Q: What surface does this minibinder cover on its target, the UPF0225 protein PuT2_08565 from Alcaligenaceae? Here are the sequences.

Target: MKKKKATEGCPCGGLPTGSSYDRCCAKYIDAGHIAPSAEHLMRSRYTAYTLARADYLRASWHSDTRPTELVLDAPDAPHGTRWLGLTVHTFREIDDTHAEVSFTARYREAGRAHRLTETSRFIKENGQWLYVDGIIENAV

Starting binder, 92 residues: MSERERRILEVVREKVRKMKEILEKSGTLSLDSHMASFRRLRKAREELEEEGIEVSDEELRRAVERVIREEAKDDPEIYRHLMRILEKVFGR

Predicted structure:
Amino acid sequence: MKKKKATEGCPCGGLPTGSSYDRCCAKYIDAGHIAPSAEHLMRSRYTAYTLARADYLRASWHSDTRPTELVLDAPDAPHGTRWLGLTVHTFREIDDTHAEVSFTARYREAGRAHRLTETSRFIKENGQWLYVDGIIENAV
Amino acid sequence: MSERERRILEVVREKVRKMKEILEKSGTLSLDSHMASFRRLRKAREELEEEGIEVSDEELRRAVERVIREEAKDDPEIYRHLMRILEKVFGR
């Protein structure tokens, strides 16, 4: 149960910045609204990782790239992933149905802090943006 | 090769094949593939422990590395991606 998340700042940092969860990603994750852009979708997918909402992640994943199985740690699992934050760098609409979002996710795993910068690709099908894949940039 | 070593490689191979499946579908290394890989390797240790097989980090790392070499020998890009995941997970 995630009572504190509804009134706290959205895990994605908010769009606009500082928006609460219930006024930001909850619209897409909990209420089923269609994300109006690839950036909204990308932010909601990050938030879904922090909340272990595998159902949402799979539903927003393009079928060509969707993994057969997706298992997530519970949000408070003592040895699971601890999410530290998200920074969105760029959002680029290539055309009406293709977009890219570049971001850095910060997290702690196995006692170590990590940073991953990814450019994610998104495709719009039947009025719905879907995550396709991503390229990690210069993870040394 | 001992029965213990064979079982370790079997469990690890199952997990690496699933990691490879993700990379083949996406064609790239991503946050999703890293997170899935961390969880799968953690699950491999758990499964072995349930069978009474305790594995050190170094032994698990060596098994994963060996399996990556076997499973991705014909695909240099998949090999490179899986090896980068191994380095992130074990710090080497």

A: It covers a face of several strands, part of a helix and neighboring loops, mixing aromatic, aliphatic and charged side chains. All structures and outcomes here are predictions, with no binding measurements behind them. Each round applies swaps to the template, the best binder so far.

Q: What does K25R+L29V+R39K do?

A: It ranks about the same, so the start remains the template. These swaps, in helix 1, a loop and helix 2 respectively, preserve charge or hydrophobic character. Neither design is placed reliably on the target, so contacts cannot be compared.

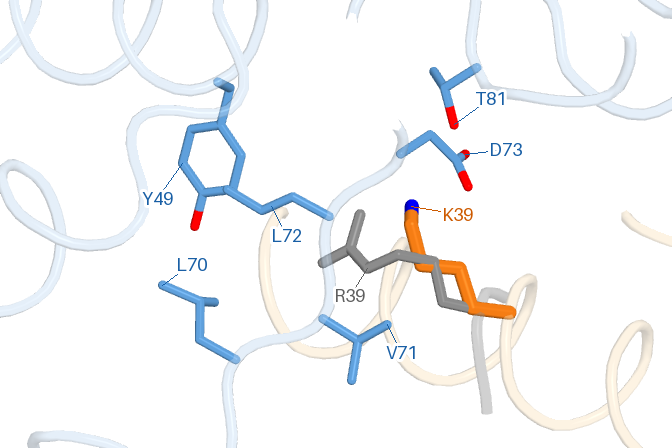
R39K near target Leu70, Val71 and Leu72, with the old side chain gray, the new one orange and target residues blue. These views use one predicted model apiece and draw its polar contacts as dashes; only those that persist from model to model count as bonds in the text.

Q: And R39A alone?

A: Predicted affinity rises sharply, and this becomes the template. The binder now takes a defined position, with Ala39 against target Leu72. A methyl group probably fits this hydrophobic loop patch where long, charged arginine or lysine cannot.

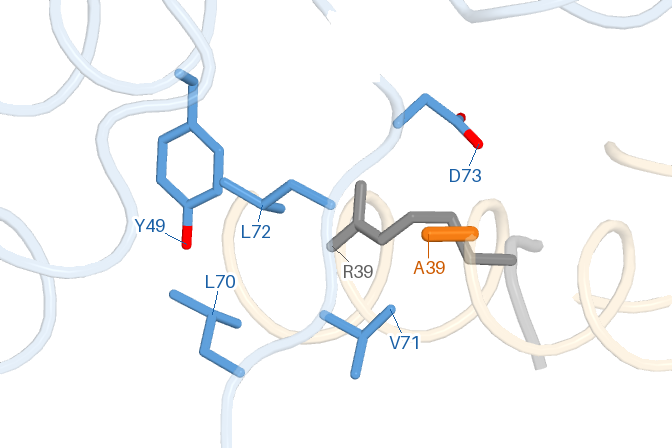
R39A beside target Val71 and Leu72.

Q: What about A39N?

A: It ranks far worse and is dropped. Alanine rests against target Leu72, whereas asparagine leaves the binder's placement uncertain. Even this modest amide seems too large or too polar here.

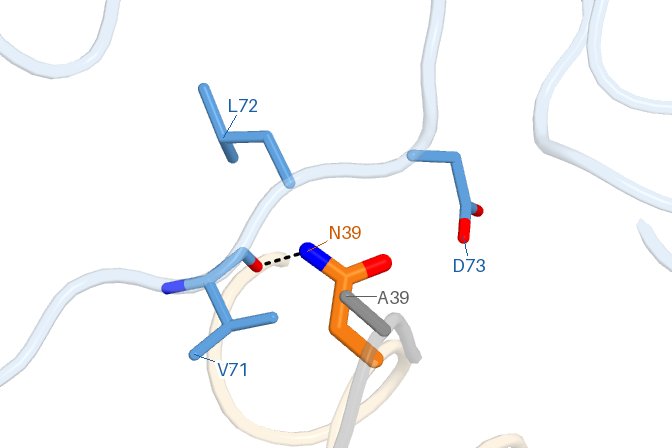
A39N with target Val71, Leu72 and Asp73.

Q: How does L29I+A36F+F38E fare?

A: Predicted affinity falls steeply, and no dependable complex emerges. In the template, Leu29 meets target Ile136, Ala36 grazes target Leu70 and Val71, and Phe38 lies against target Tyr107 and Glu109. Crowding at 36 or charge repulsion at 38, both in helix 2, could be responsible.

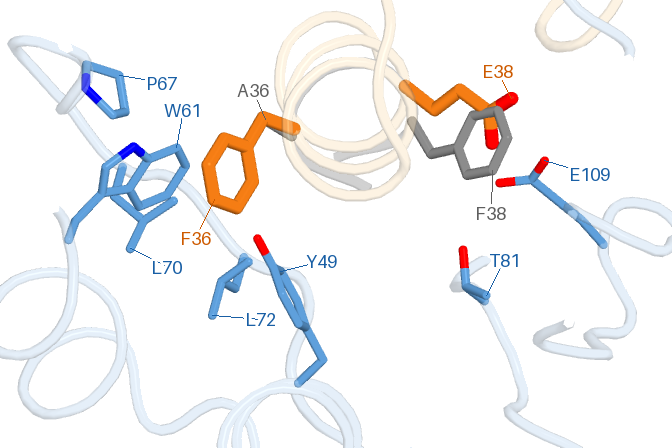
A36F+F38E among target Trp61, Leu70 and Glu109.

Q: What happens with F38R?

A: That ranks far worse. Arg38 still touches target Tyr107 and forms a salt bridge with Glu109, but binder Met35 and Lys88 lose contact with target Thr81 and His114 respectively. Despite new contacts from the binder's loop, a charge pair apparently cannot replace the aromatic ring's fit.

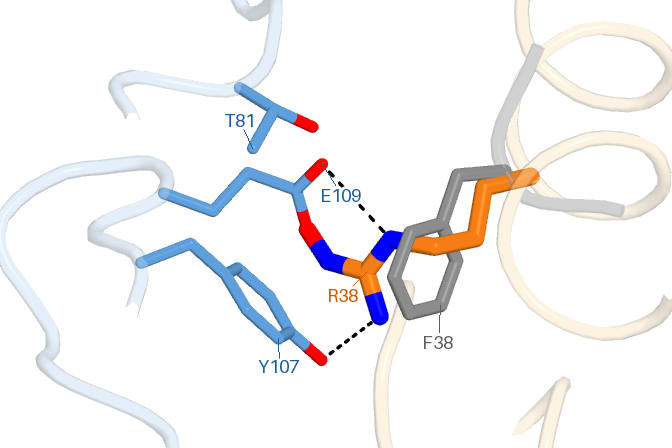
F38R with target Tyr107 and Glu109.

Q: And R40K, also in helix 2?

A: This swap is expected to reduce affinity. Both side chains form a salt bridge with target Glu69, but only arginine also lies against target Val71. The lost packing may matter, as may binder Lys25 parting from target Arg66.

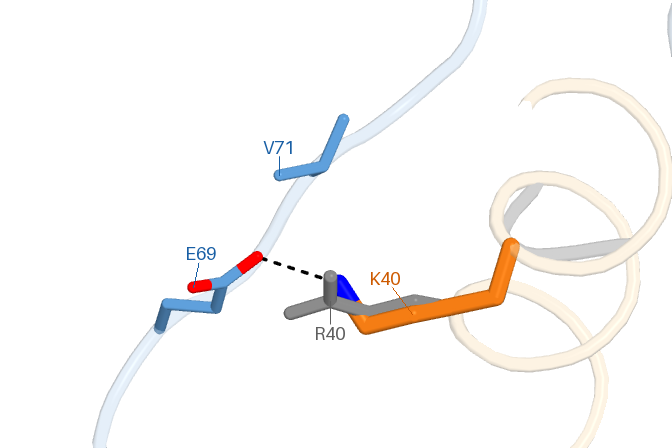
R40K beside target Glu69 and Val71.

Q: What comes of K20R+I22N+H34M?

A: The design ranks worse. In helix 1, position 20 has no lasting target contact either way, while Asn22 only brushes target Pro67, which isoleucine covers. In helix 2, Met34 meets target Leu116 as histidine does. Looser packing at 22 is one possible cause, but no swap is isolated.

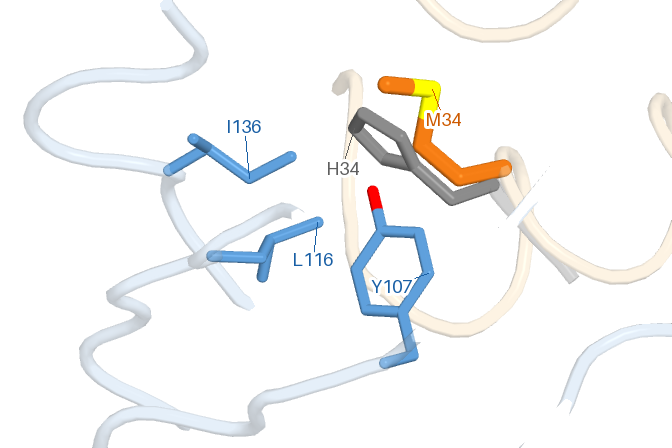
H34M with target Tyr107, Leu116 and Ile136.

Q: How about L31V+M35D+K88N?

A: Predicted affinity falls a long way, and the binding position becomes uncertain. On the template's helix 2, Leu31 nestles among target Trp83, Phe103, Ala105 and Leu116, and Met35 among target Tyr49, Thr81, Trp83 and Tyr107. Shortening one and charging the other plausibly spoils this hydrophobic center. Replacing helix 4's Lys88, which touches target His114, may contribute.

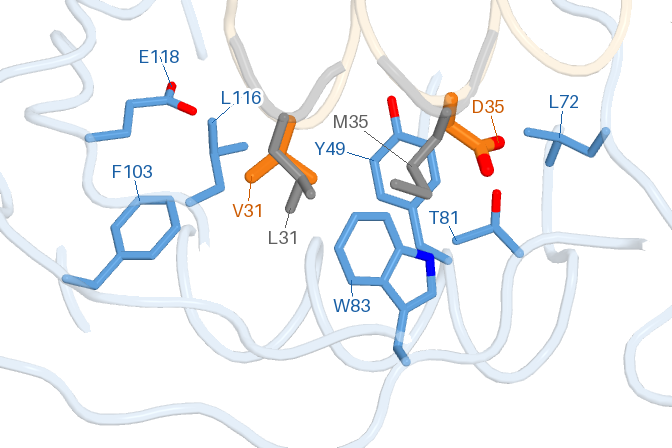
L31V+M35D among target Tyr49, Trp83, Phe103 and Leu116.

Q: What does S26H+R42N+K88H give?

A: It ranks far worse, without a reliable placement. The template's Arg42, in helix 2, forms salt bridges with target Asp73 and Glu109 and hydrogen bonds with Thr81 and the His79 backbone. Asparagine lacks that reach and charge, making it the likeliest culprit. However, Ser26 skims target Thr65 and Asp133, so a larger residue there could also interfere.

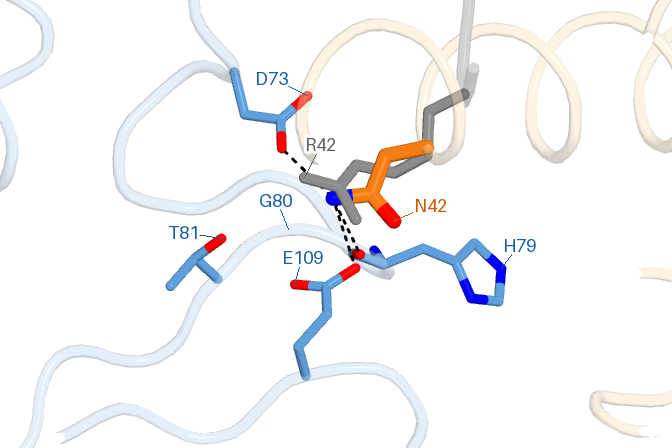
R42N with target Asp73, Thr81 and Glu109.

Q: And L29V+A36Q?

A: This pair is expected to enhance affinity, and both swaps enter the template. Val29 keeps the contact with target Ile136. Where alanine hardly reaches the target loop, Gln36 lies against its Leu70 and hydrogen bonds to its Val71 backbone. Binder Ala39 and Arg40 also gain contacts along that loop. The amide is a plausible source of the gain, though it never appears alone.

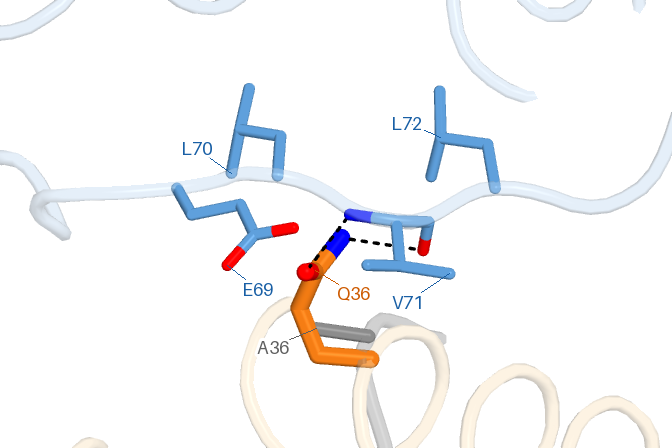
A36Q beside target Leu70 and Val71.

Q: What about I22D+V29L+S33I?

A: It ranks better and becomes the template. Ile33, in helix 2, meets target Trp61, and Asp22 meets target Pro67; neither position has a steady contact in the preceding template. Restored Leu29 only grazes target Ile136, while binder Lys25 gains contacts with target Ser63, Asp64 and Arg66. Covering tryptophan with a hydrophobic group and engaging that loop may both help.

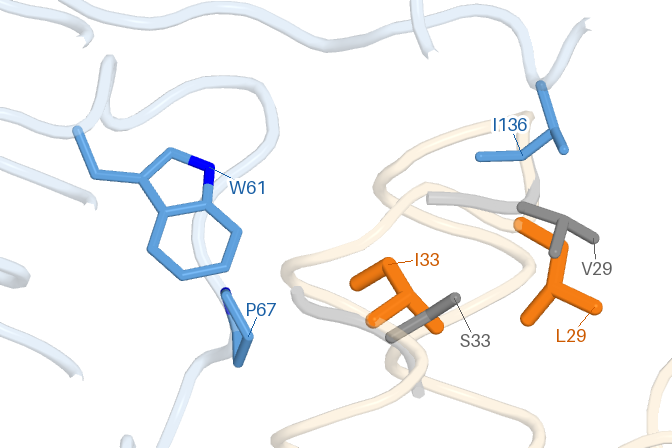
V29L+S33I with target Trp61, Pro67 and Ile136.

Q: How does D32Y+K88L compare?

A: Predicted affinity falls heavily. Asp32, in helix 2, forms a salt bridge with target Arg45 and hydrogen bonds with Tyr49 and Tyr131. Tyrosine trades these for contacts around target Trp61, Pro67 and Leu70, while position 88 shifts from target His114 to Ala139 and Val140. Losing the carboxylate's polar network is probably the larger cost.

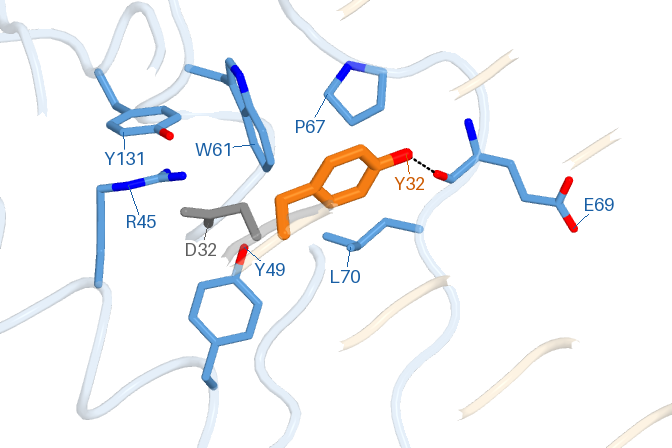
D32Y among target Arg45, Tyr49, Trp61 and Tyr131.

Q: And D22A+K43L?

A: The pair ranks far worse. Ala22 scarcely reaches target Pro67, and binder Lys25 loses its contacts with target Ser63 and Asp64. Position 43, in helix 2, only skims target Val71 either way. This suggests a loosened helix 1, without clearing Leu43.

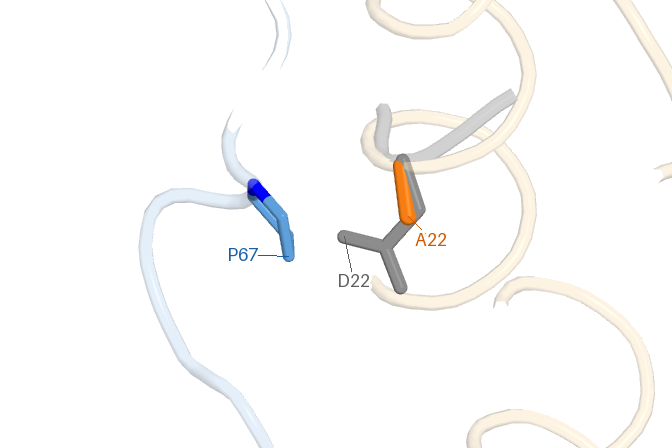
D22A beside target Pro67.

Q: What is the effect of A39G+R40L+K88H?

A: Predicted affinity is essentially unchanged, and the template stays. Gly39 gives up target Leu72, and Leu40 exchanges its bonds to target Glu69 for contact with Val71. His88 adds hydrogen bonds to target Tyr107 and His114, so gains in helix 4 may offset losses in helix 2.

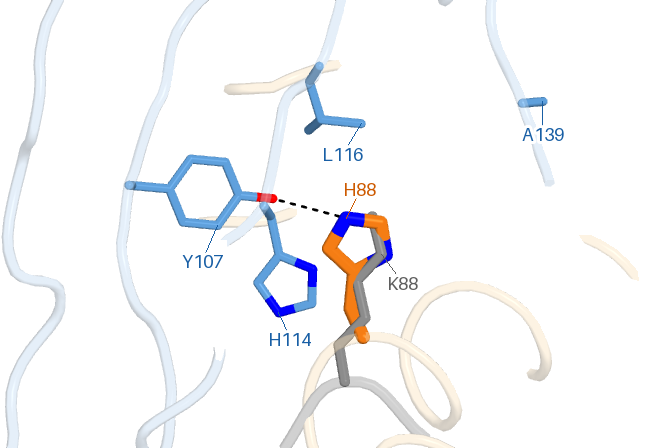
K88H with target Tyr107 and His114.

Q: How does S30N+F38Y+K88R do?

A: It ranks worse. Asn30, in the loop, retains serine's hydrogen bond to target Tyr131, while Tyr38 and Arg88 both add bonds to target Tyr107. Meanwhile, binder Asp22 and Lys25 lose contacts. The local gains do not explain the result, though the helix 1 losses might.

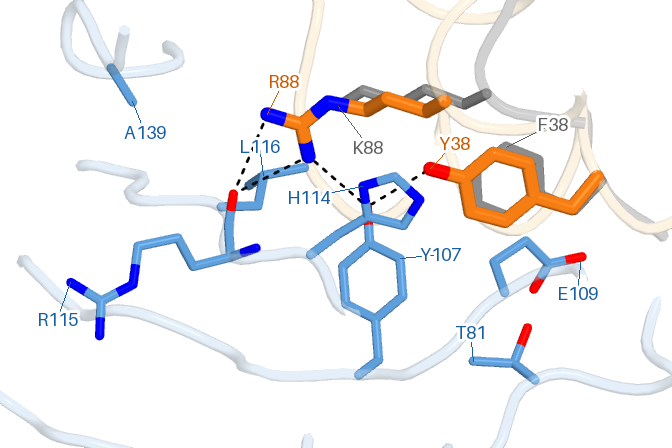
K88R+F38Y near target Tyr107, Glu109 and His114.

Q: What about D22I+Q36W?

A: These swaps are expected to reduce affinity greatly. Ile22 still meets target Pro67. Trp36 spreads across target Trp61, Pro67, Glu69 and Leu70 but lacks glutamine's bond to the Val71 backbone, and binder Lys25 loses contacts. Bulk seems a poor substitute for that bond, although either swap could contribute.

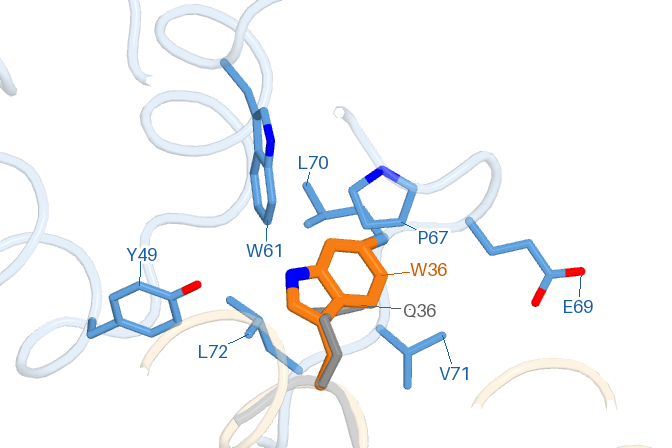
Q36W among target Trp61, Pro67, Leu70 and Val71.

Q: And Q36G+A39L?

A: This round ranks far worse. Gly36 loses glutamine's packing and hydrogen bond, and glycine tends to destabilize helices. Leu39 touches target Val71 and Leu72 just as alanine does, but its size may displace the binder, consistent with the contacts lost by binder Lys18 and Asp22.

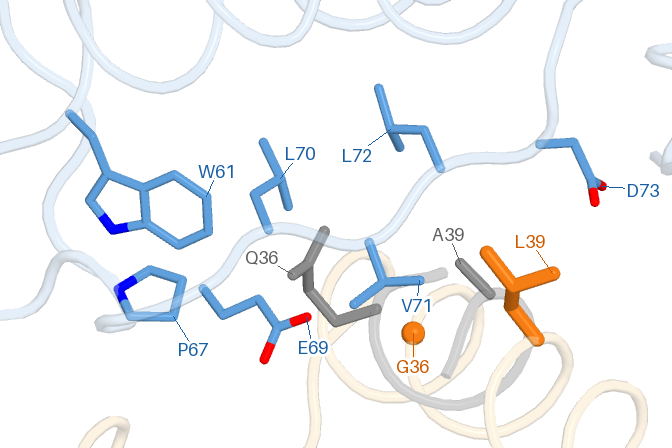
A39L+Q36G beside target Leu70, Val71 and Leu72.

Q: What does M35E do?

A: Predicted affinity falls. Glu35 stays against target Tyr49, Thr81 and Trp83 and adds a hydrogen bond to Thr81, but it loses Tyr107 and brings negative charge near target Glu109. This aromatic pocket appears to prefer a neutral, hydrophobic occupant.

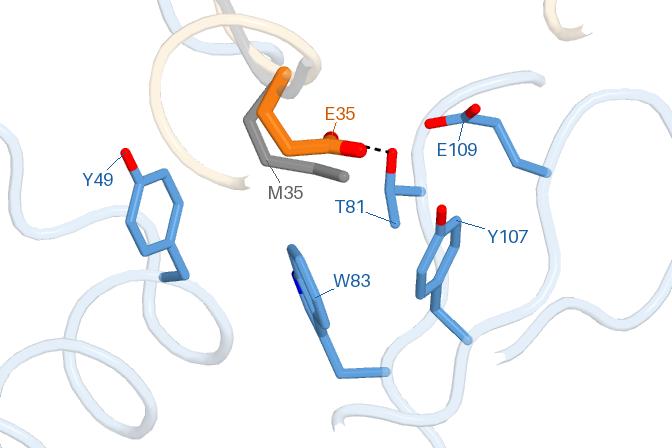
M35E among target Tyr49, Thr81, Trp83, Tyr107 and Glu109.

Q: Which design is best overall?

A: The template carrying I22D+S33I+A36Q+R39A, which ranks far better than the start and has a confidently predicted interface.

Its sequence: MSERERRILEVVREKVRKMKEDLEKSGTLSLDIHMQSFARLRKAREELEEEGIEVSDEELRRAVERVIREEAKDDPEIYRHLMRILEKVFGR

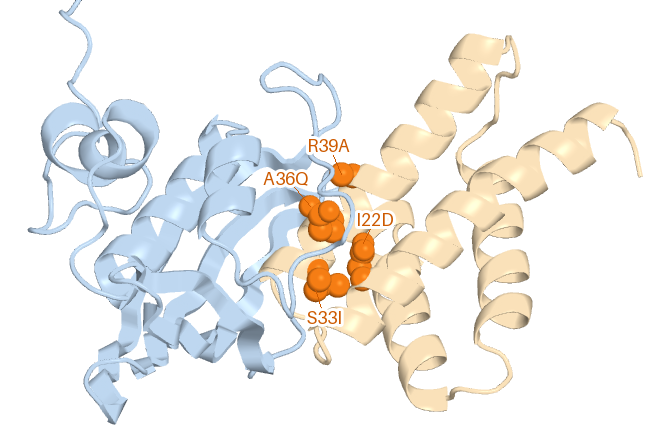
The final complex, with the target pale blue, the binder pale orange and side chains differing from the start as orange spheres.

Q: So what does this target want from a binder?

A: The predictions favor an interface carried by helix 2. Hydrophobic Leu31 and Met35 sit around target Trp83, flanked by Ile33 on target Trp61 and aromatic Phe38 on target Tyr107. Charges are matched around them: Asp32 to target Arg45, Arg40 to target Glu69, and Arg42 to target Asp73 and Glu109. Facing target Val71 and Leu72, the favored residues are a hydrogen-bonding glutamine at 36 and a small alanine at 39, the only gain traced to a single swap. Helix 1's Asp22 and Lys25 appear to support the interface along the target loop from Ser63 to Pro67.

Single swaps argue against arginine or asparagine at 39, arginine at 38, lysine at 40 and glutamate at 35. Combined swaps suggest avoiding bulky rings at 32 and 36, shorter side chains at 31 and 42, and extra hydrogen bonds that come at the expense of helix 1's contacts.